# Side-chain recognition at a Spo0A-family surface

The target is the sporulation initiation factor Spo0A C-terminal domain-containing protein from a Clostridiales bacterium.

Target sequence: MNEKELFHMRKIIKLTLIKIGIRCDLIGFVYLCYAVELVILDPELSFHLCKELYVKIGEKFNVAKTSSIERSIRHAIDIAQVEKNFLILNEMFGSLLYSINDKPTSGELIRLVAEYYRLGLYKEQLKIN

Starting minibinder sequence: MKMTKKEAKKAFKKLKKSLIKDEFTKEEIKEVGKILYGRYGADQEAFDKATEELLKEIEEDFQ

This is the structural model for those sequences.
Amino acid sequence: MNEKELFHMRKIIKLTLIKIGIRCDLIGFVYLCYAVELVILDPELSFHLCKELYVKIGEKFNVAKTSSIERSIRHAIDIAQVEKNFLILNEMFGSLLYSINDKPTSGELIRLVAEYYRLGLYKEQLKIN
Amino acid sequence: MKMTKKEAKKAFKKLKKSLIKDEFTKEEIKEVGKILYGRYGADQEAFDKATEELLKEIEEDFQ
């Protein structure tokens, strides 16, 4: 993947997380952006959060404890659930993924955003080239 | 628990620096702003005003 394609992917990831309702002023948003990028590039990472994915995030952002990364991501998810933001995932994917009281796990959210990108669903739903 | 217009504006200001660093175009930053204010904004008139302010700030940043 060349640098131009990589910048395009990062834009889509950012817009997707904003559309879902993850607050962009939280550090968990930054971690989620990078987590999704890594999983798009290497899908196996989404099944090894603590041992592989979060270690890579920690290296990128100089965070020593992977538990801190998980807590920051969970915090961002919990805040979004207070506002029932995850119902939009049903519309985004065209299927009944979540009820009003459901929230994804960290791994589920990361995989869903990566899948949204891989399926090209953003092309009709996000106004970006 | 909705963000106020002021809180949404503050969040956008922080994000804008990252968007410029990631080489978002003017149109793409405009789309980000519309999503952000629509997600956290109040009534339609407040959204329209916040959108107008965003477009003005984007215009100033790209002069």
């Amino acid at each position: 993947m060349n640098e131009k394609e990589l910048f395009h992917m990062r834009k889509i990831i950012k817009l997707t997380l904003i559309k879902i309702g993850i607050r962009c002023d939280l550090i968990g948003f930054v971690y989620l952006c990078y987590a999704v990028e890594l999983v798009i590039l290497d899908p196996e990472l989404s099944f090894h959060l603590c041992k592989e994915l979060y270690v890579k995030i920690g290296e990128k952002f100089n965070v020593a404890k992977t538990s801190s990364i998980e807590r920051s991501i969970r915090h961002a998810i919990d805040i979004a659930q207070v506002e029932k933001n995850f119902l939009i995932l049903n519309e985004m994917f065209g299927s009944l993924l979540y009820s009003i009281n459901d929230k994804p796990t960290s791994g589920e959210l990361i995989r869903l955003v990566a899948e949204y990108y891989r399926l090209g669903l953003y092309k009709e739903q996000l106004k970006i080239n | 628990m909705k963000m106020t217009k002021k809180e949404a504006k503050k969040a956008f200001k922080k994000l804008k620096k990252s968007l410029i660093k990631d080489e978002f175009t003017k149109e793409e930053i405009k789309e980000v702003g519309k999503i952000l204010y629509g997600r956290y904004g109040a009534d339609q008139e407040a959204f329209d005003k916040a959108t107008e302010e965003l477009l003005k700030e984007i215009e100033e940043d790209f002069q």

Every gain, loss and unchanged result described here, like every structure, is computed rather than measured.

## The first loop and the end of helix 2

Step 1 introduces p.Ser18Asp + p.Phe24Met + p.Tyr40Phe into the binder, and the modelled interaction gets much weaker. Originally, Ser18 hydrogen-bonds to target Lys14, Phe24 rests against target Lys11 and Lys14, and Tyr40 meets target Arg23. The variant cannot be placed reliably, leaving the cause unresolved.

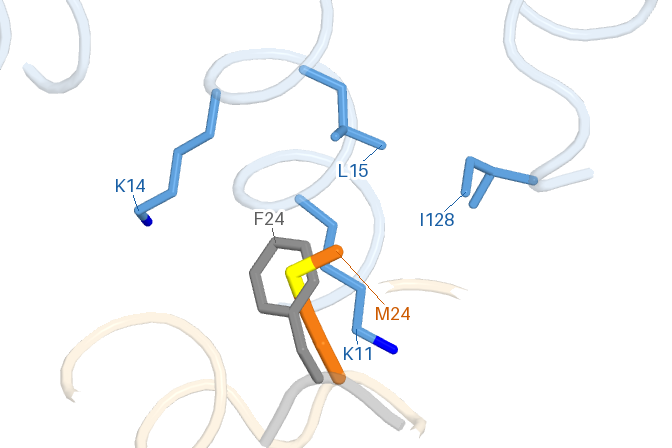
The p.Phe24Met substitution near target Lys11 and Lys14, with the old side chain gray, the new one orange and target residues blue. Each close-up shows one of several predicted models, with close polar atoms joined by dashes; only those that persist from model to model count as bonds in the text.

In step 2, p.Ala8Tyr + p.Glu31Leu + p.Tyr40Ala greatly improves the modelled interface. Positions 31 and 40 release target Lys127 and Arg23, and none of the new residues makes a steady contact. Instead the binder shifts, trading several helix 2 contacts for Leu19 against target Lys14, Leu36 against target Cys24 and Phe47 against target Lys19. Removing the ring at position 40 may permit this move, although that substitution is not isolated. The variant becomes the parent sequence, on which steps build until another improves on it.

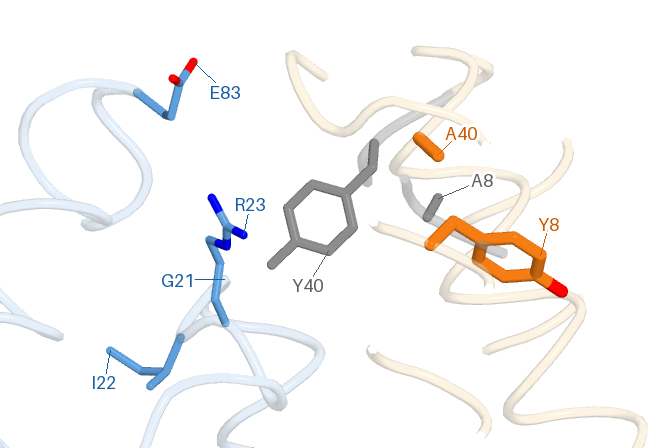
The p.Tyr40Ala and p.Ala8Tyr substitutions, shown with target Gly21, Ile22, Arg23 and Glu83.

## The C-terminal contacts and helix 1

With p.Glu28Gln + p.Glu59Leu + p.Phe62Glu in step 3, the modelled interface deteriorates. The salt bridge from position 28 to target Lys11 becomes a hydrogen bond, position 59 loses its hydrogen bond to target His8, and position 62 lets go of target Lys4 and Glu5. Any of these losses could contribute.

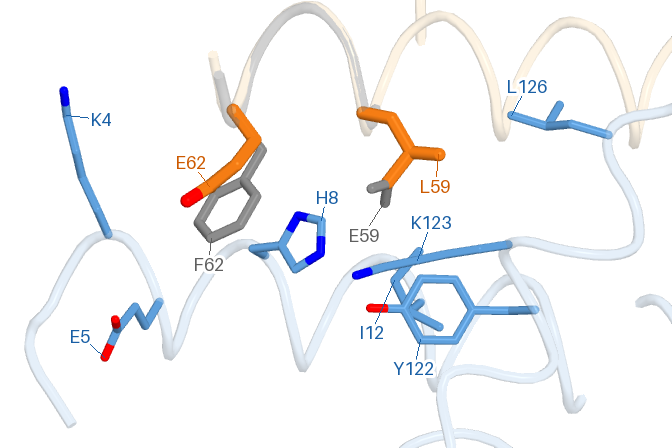
The p.Glu59Leu and p.Phe62Glu substitutions with target Lys4, Glu5, His8 and Leu126.

Step 4, p.Leu15Phe + p.Ile35Ala + p.Asp61Asn, makes the modelled interaction stronger. Phe15 keeps leucine's contacts with target Cys24 and Phe29 and also reaches target Lys14 and Ile18, suggesting that the ring fills this largely nonpolar patch better. Binder Arg39 moves its hydrogen bond from the backbone of target Lys19 to that of Gly21 and gains a salt bridge to target Glu83. These gains apparently outweigh losses that include Asp61's salt bridge to target Lys11. All three substitutions enter the parent sequence.

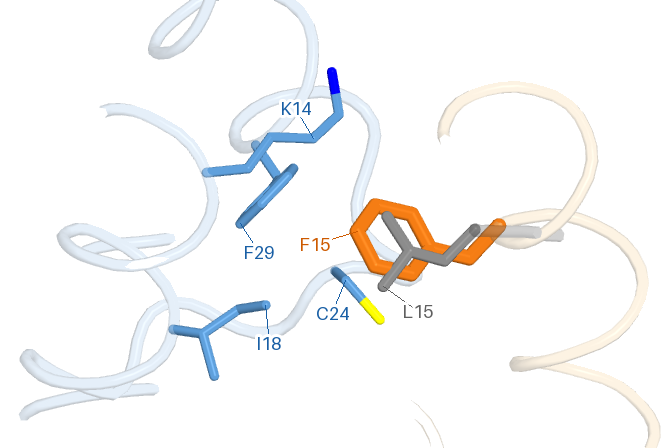
The p.Leu15Phe substitution among target Lys14, Ile18, Cys24 and Phe29.

## Around target Lys11 and Lys14

After p.Ser18Asp + p.Phe24Met + p.Ala42Gly in step 5, the modelled interface is essentially unchanged. Position 18 only grazes the target, and position 42 has no steady contact. Met24 retains target Lys11 but loses Lys14, perhaps offset by new packing elsewhere, such as Ile58 against target Ile12. The parent sequence is kept.

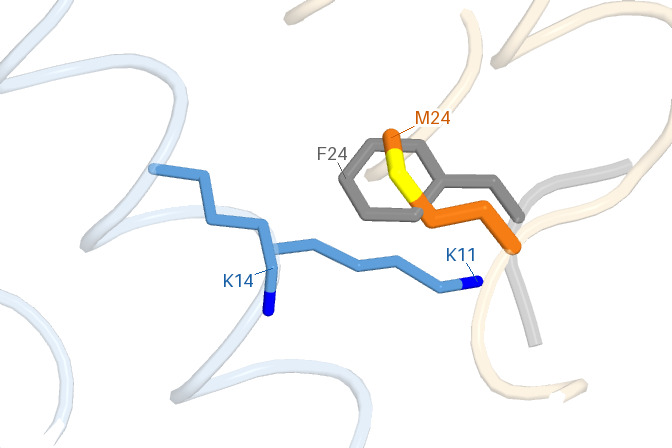
The p.Phe24Met substitution beside target Lys11 and Lys14.

Step 6 combines p.Ser18Asp + p.Phe24Met + p.Ala40Phe, and the modelled interface deteriorates sharply, with no dependable binding geometry. The first two substitutions are tolerated in step 5, so suspicion falls on Phe40. Ala40 makes no steady contact, and a ring here may obstruct the shifted binder.

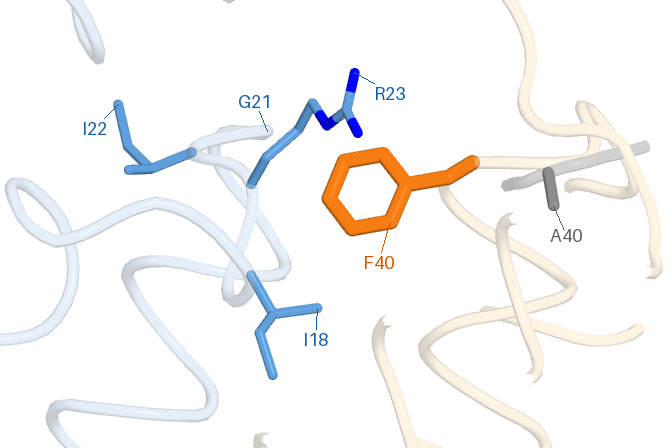
The p.Ala40Phe substitution near target Ile18, Gly21, Ile22 and Arg23.

In step 7, p.Ser18Pro + p.Phe24Asn + p.Gln63Ser leaves the modelled interaction far weaker and the binder's placement uncertain. Ser18 and Gln63 scarcely reach the target. Likelier causes than losing those contacts are proline disturbing helix 1 and the removal of Phe24's ring from target Lys11 and Lys14.

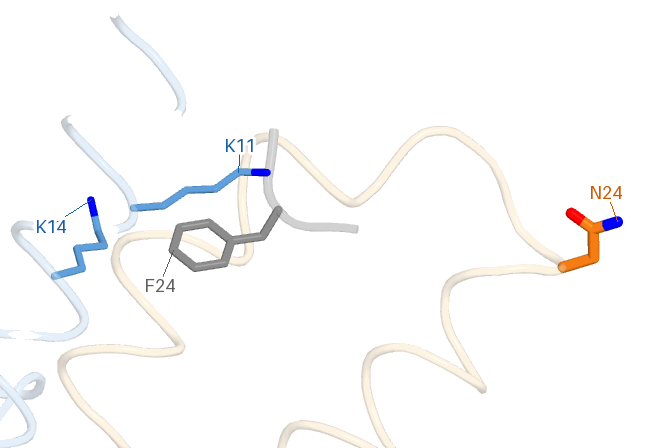
The p.Phe24Asn substitution overlaid on the parent pose, with target Lys11 and Lys14.

Step 8 brings p.Asp22Asn + p.Glu28Ala + p.Leu55Val, and the modelled interaction gets much weaker. No reliable complex emerges. The substitutions remove the charges paired with target Lys14 and Lys11 and shorten a leucine that contacts target Leu15, Tyr122, Gln125 and Leu126, so both electrostatics and packing may suffer.

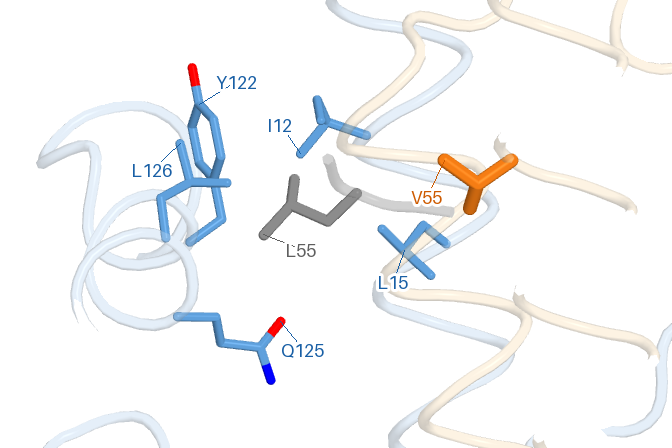
The p.Leu55Val substitution overlaid on the parent pose, with target Leu15, Tyr122, Gln125 and Leu126.

## The nonpolar patches and binder Arg39

With p.Phe24Trp + p.Arg39Asp + p.Thr51Trp in step 9, the modelled interface deteriorates severely and has no clear arrangement. Asp39 puts a negative charge where arginine pairs with target Glu83. The tryptophans may also be too large, particularly where Thr51 fits against target Leu15 and Lys19.

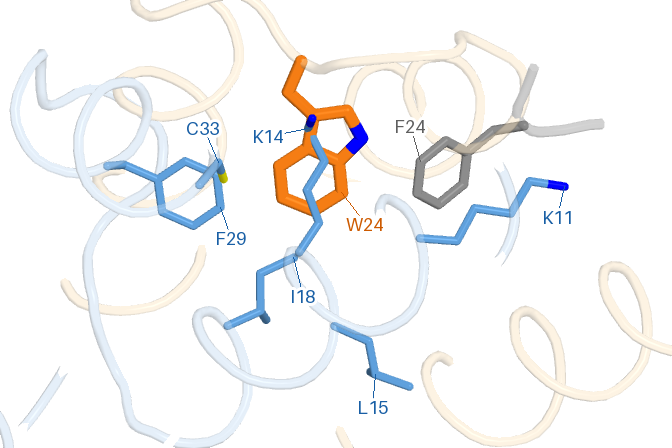
The p.Phe24Trp substitution overlaid on the parent pose, with target Lys11, Lys14, Leu15 and Ile18.

Step 10, p.Phe15Leu + p.Ala35Glu + p.Phe62Asn, greatly weakens the modelled interaction and leaves its geometry unresolved. Leucine at binder position 15 supports a defined complex in step 2, so that reversion is unlikely to be the whole explanation. The new charge at position 35 or the removal of Phe62's ring from target Lys4, Glu5 and His8 probably contributes.

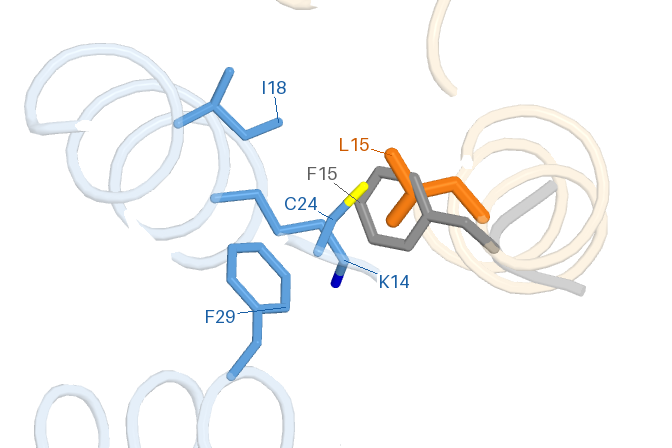
The p.Phe15Leu substitution among target Lys14, Ile18, Cys24 and Phe29.

In step 11, p.Leu19Phe + p.Phe47Gly + p.Leu54Val causes a large deterioration of the modelled interface. Phe19 adds contacts with target Phe29, Val30 and Cys33, and Val54 still meets target Leu15. However, Gly47 gives up target Ile18 and Lys19, Phe15 loses target Ile18, and Arg39 leaves target Gly21. Extra packing at one site seems unable to repay these losses.

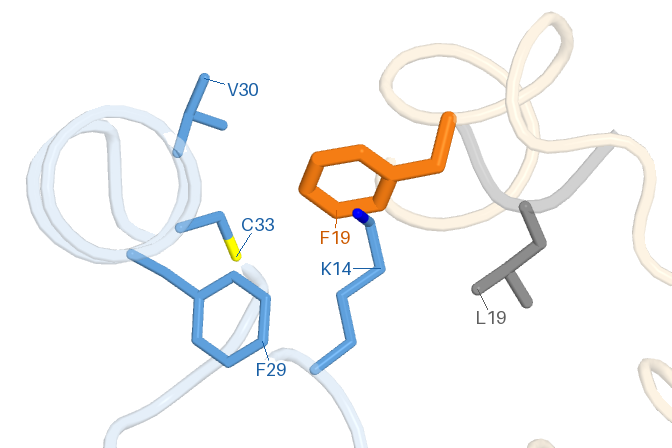
The p.Leu19Phe substitution with target Lys14, Phe29, Val30 and Cys33.

Step 12 introduces p.Arg39Lys + p.Leu55Arg + p.Phe62Met, and the modelled interaction gets far weaker. Despite keeping the charge, Lys39 only brushes target Gly21 and Glu83, perhaps because it lacks arginine's reach and branched hydrogen-bonding group. Neither Arg55 nor Met62 holds a steady contact, so helix 3 loses much of its support.

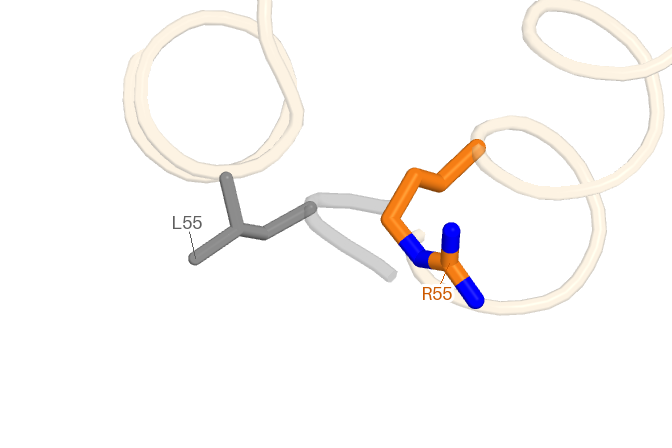
The p.Leu55Arg substitution, with the parent binder overlaid on the new pose.

With p.Phe15Val + p.Asp22Glu + p.Val32Asp in step 13, the modelled interface deteriorates greatly, and the binder has no trustworthy placement. Valine is probably too short to replace Phe15, Glu22 may alter the salt bridge to target Lys14, and Asp32 introduces charge near the nonpolar target Ile18.

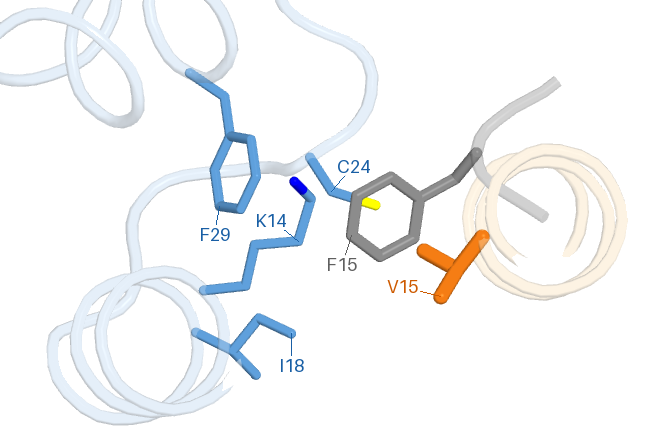
The p.Phe15Val substitution overlaid on the parent pose, with target Lys14, Ile18, Cys24 and Phe29.

## The target's terminal helices

Step 14, p.Lys21Trp + p.Lys56Phe + p.Glu59Asn, makes the modelled interaction much weaker. Trp21 reaches target Lys14, Cys24 and Phe29 while Phe15 loses most of that patch, suggesting that the two rings compete. Positions 56 and 59 still touch target Leu126, but the hydrogen bond to target His8 disappears.

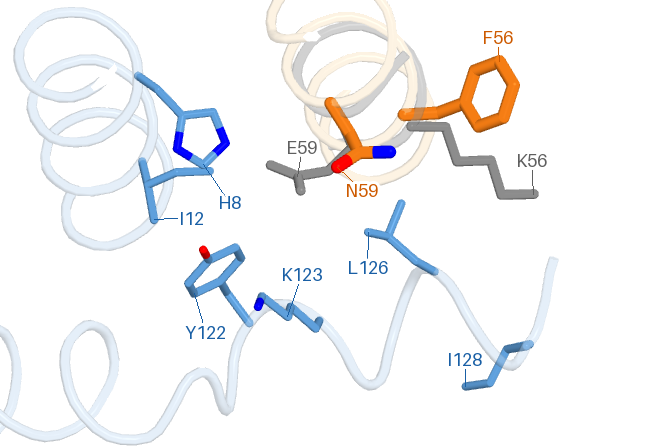
The p.Glu59Asn and p.Lys56Phe substitutions with target His8, Tyr122 and Leu126.

In step 15, p.Glu23Trp + p.Arg39Gln + p.Phe62Thr sharply weakens the modelled interaction, and no convincing complex forms. Glu23 lies against target Phe7 and shares a backbone hydrogen bond with target Lys11, an arrangement tryptophan might crowd. Gln39 cannot form arginine's salt bridge, and Thr62 offers less packing surface than phenylalanine.

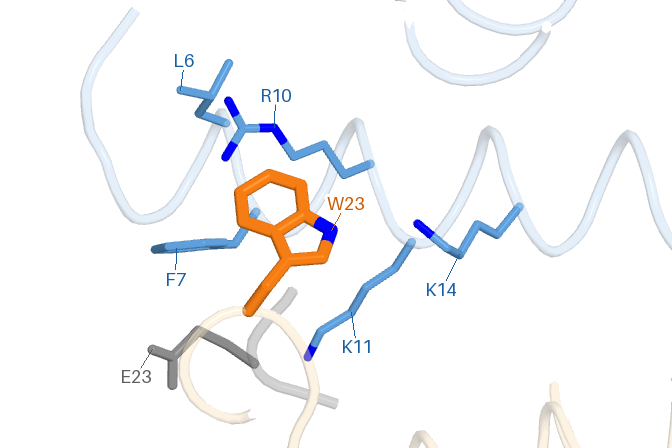
The p.Glu23Trp substitution overlaid on the parent pose, with target Phe7, Arg10 and Lys11.

After p.Arg39Asp + p.Leu55Ser + p.Phe62Trp in step 16, the modelled interface deteriorates. Asp39 loses target Gly21 and Glu83, and Ser55 exchanges broad packing for a hydrogen bond to target Gln125. Trp62 preserves packing against target Lys4, Glu5 and His8, which may help explain why the decline is smaller than in step 12.

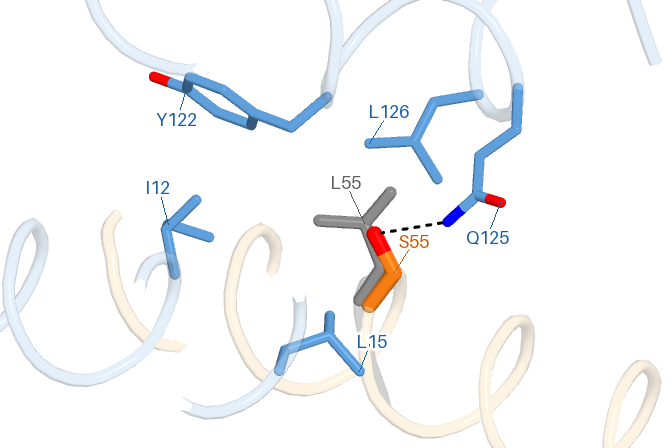
The p.Leu55Ser substitution with target Leu15, Tyr122, Gln125 and Leu126.

Step 17 brings p.Glu23Asp + p.Phe24Leu + p.Gln63Asn, and the modelled interaction gets weaker. Asp23 keeps glutamate's contacts, and position 63 has little to lose. Leu24 no longer reaches target Lys14, but Met24 shares that loss in neutral step 5, so the departure of binder Arg39 from target Gly21 may matter more.

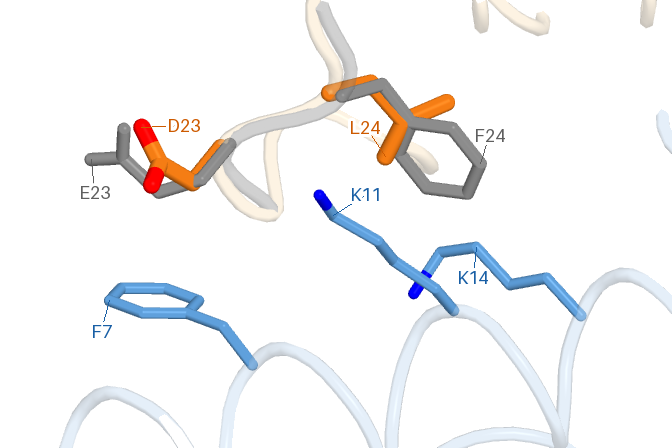
The p.Glu23Asp and p.Phe24Leu substitutions beside target Phe7, Lys11 and Lys14.

With p.Asp22Gln + p.Arg39Glu + p.Glu59Trp in step 18, the modelled interface deteriorates severely. The replaced residues supply salt bridges to target Lys14 and Glu83 and a hydrogen bond to target His8. Lost polar pairing is a plausible cause, but the variant's placement is too uncertain to show it.

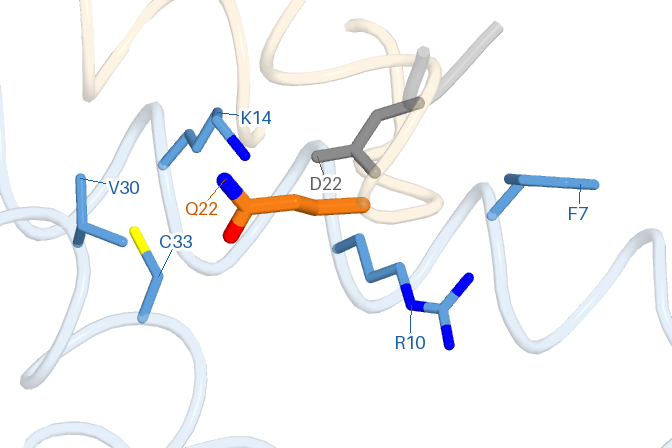
The p.Asp22Gln substitution overlaid on the parent pose, with target Phe7, Arg10 and Lys14.

Step 19, p.Phe15Leu + p.Phe24Tyr + p.Phe62Thr, leaves the modelled interaction far weaker, without a well-defined complex. As in step 10, positions 15 and 62 lose their rings together, probably reducing packing at separate sites. The effect of Tyr24's hydroxyl cannot be distinguished.

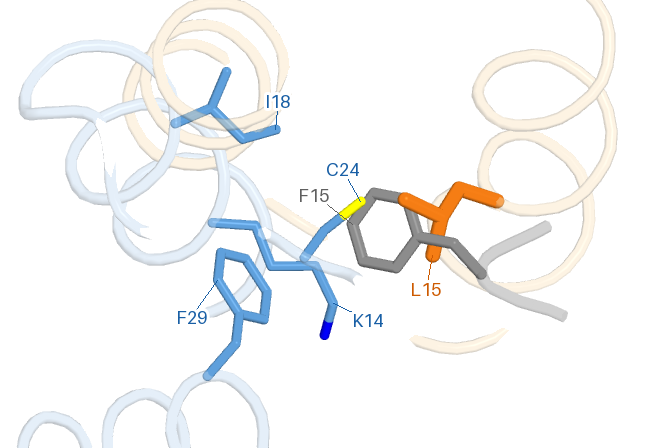
The p.Phe15Leu substitution overlaid on the parent pose, with target Lys14, Ile18, Cys24 and Phe29.

## The interface as a whole

The best design comes from step 4 and carries p.Ala8Tyr + p.Leu15Phe + p.Glu31Leu + p.Ile35Ala + p.Tyr40Ala + p.Asp61Asn. Its interface is confidently predicted, and its modelled interaction is much stronger than that of the starting binder.

Final sequence: MKMTKKEYKKAFKKFKKSLIKDEFTKEEIKLVGKALYGRAGADQEAFDKATEELLKEIEENFQ

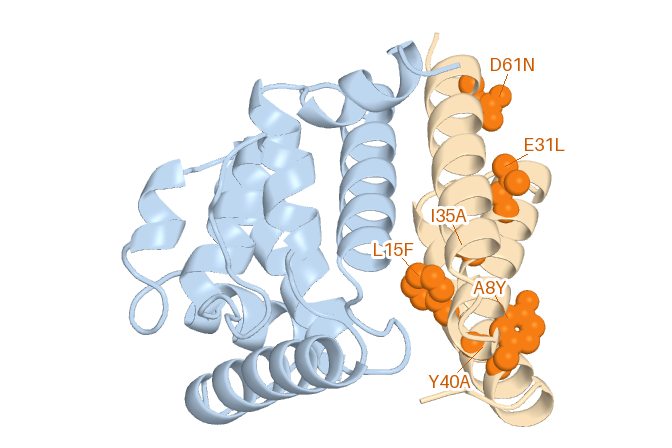
The final complex, with the target pale blue, the binder pale orange and side chains that differ from the start as orange spheres.

The predictions favor a binder with aromatic and aliphatic packing spread across the site. Phe15 covers target Ile18, Cys24 and Phe29, Phe47 meets target Ile18 and Lys19, and Leu55 sits against target Leu15, Tyr122 and Leu126. An aromatic residue at position 62 suits target Lys4, Glu5 and His8. Position 24 takes phenylalanine against target Lys11 and Lys14, with methionine tolerated in one combination.

The favored polar contacts are acids at binder positions 22, 28 and 59, facing target Lys14, Lys11 and His8 respectively, and Arg39 linking target Gly21 and Glu83. Position 40 appears best kept small.

The predictions disfavor removing those charges, shrinking or charging the main packing residues, placing proline in helix 1 and adding bulk that displaces existing contacts. Because every step changes several residues, each single-position preference remains an inference.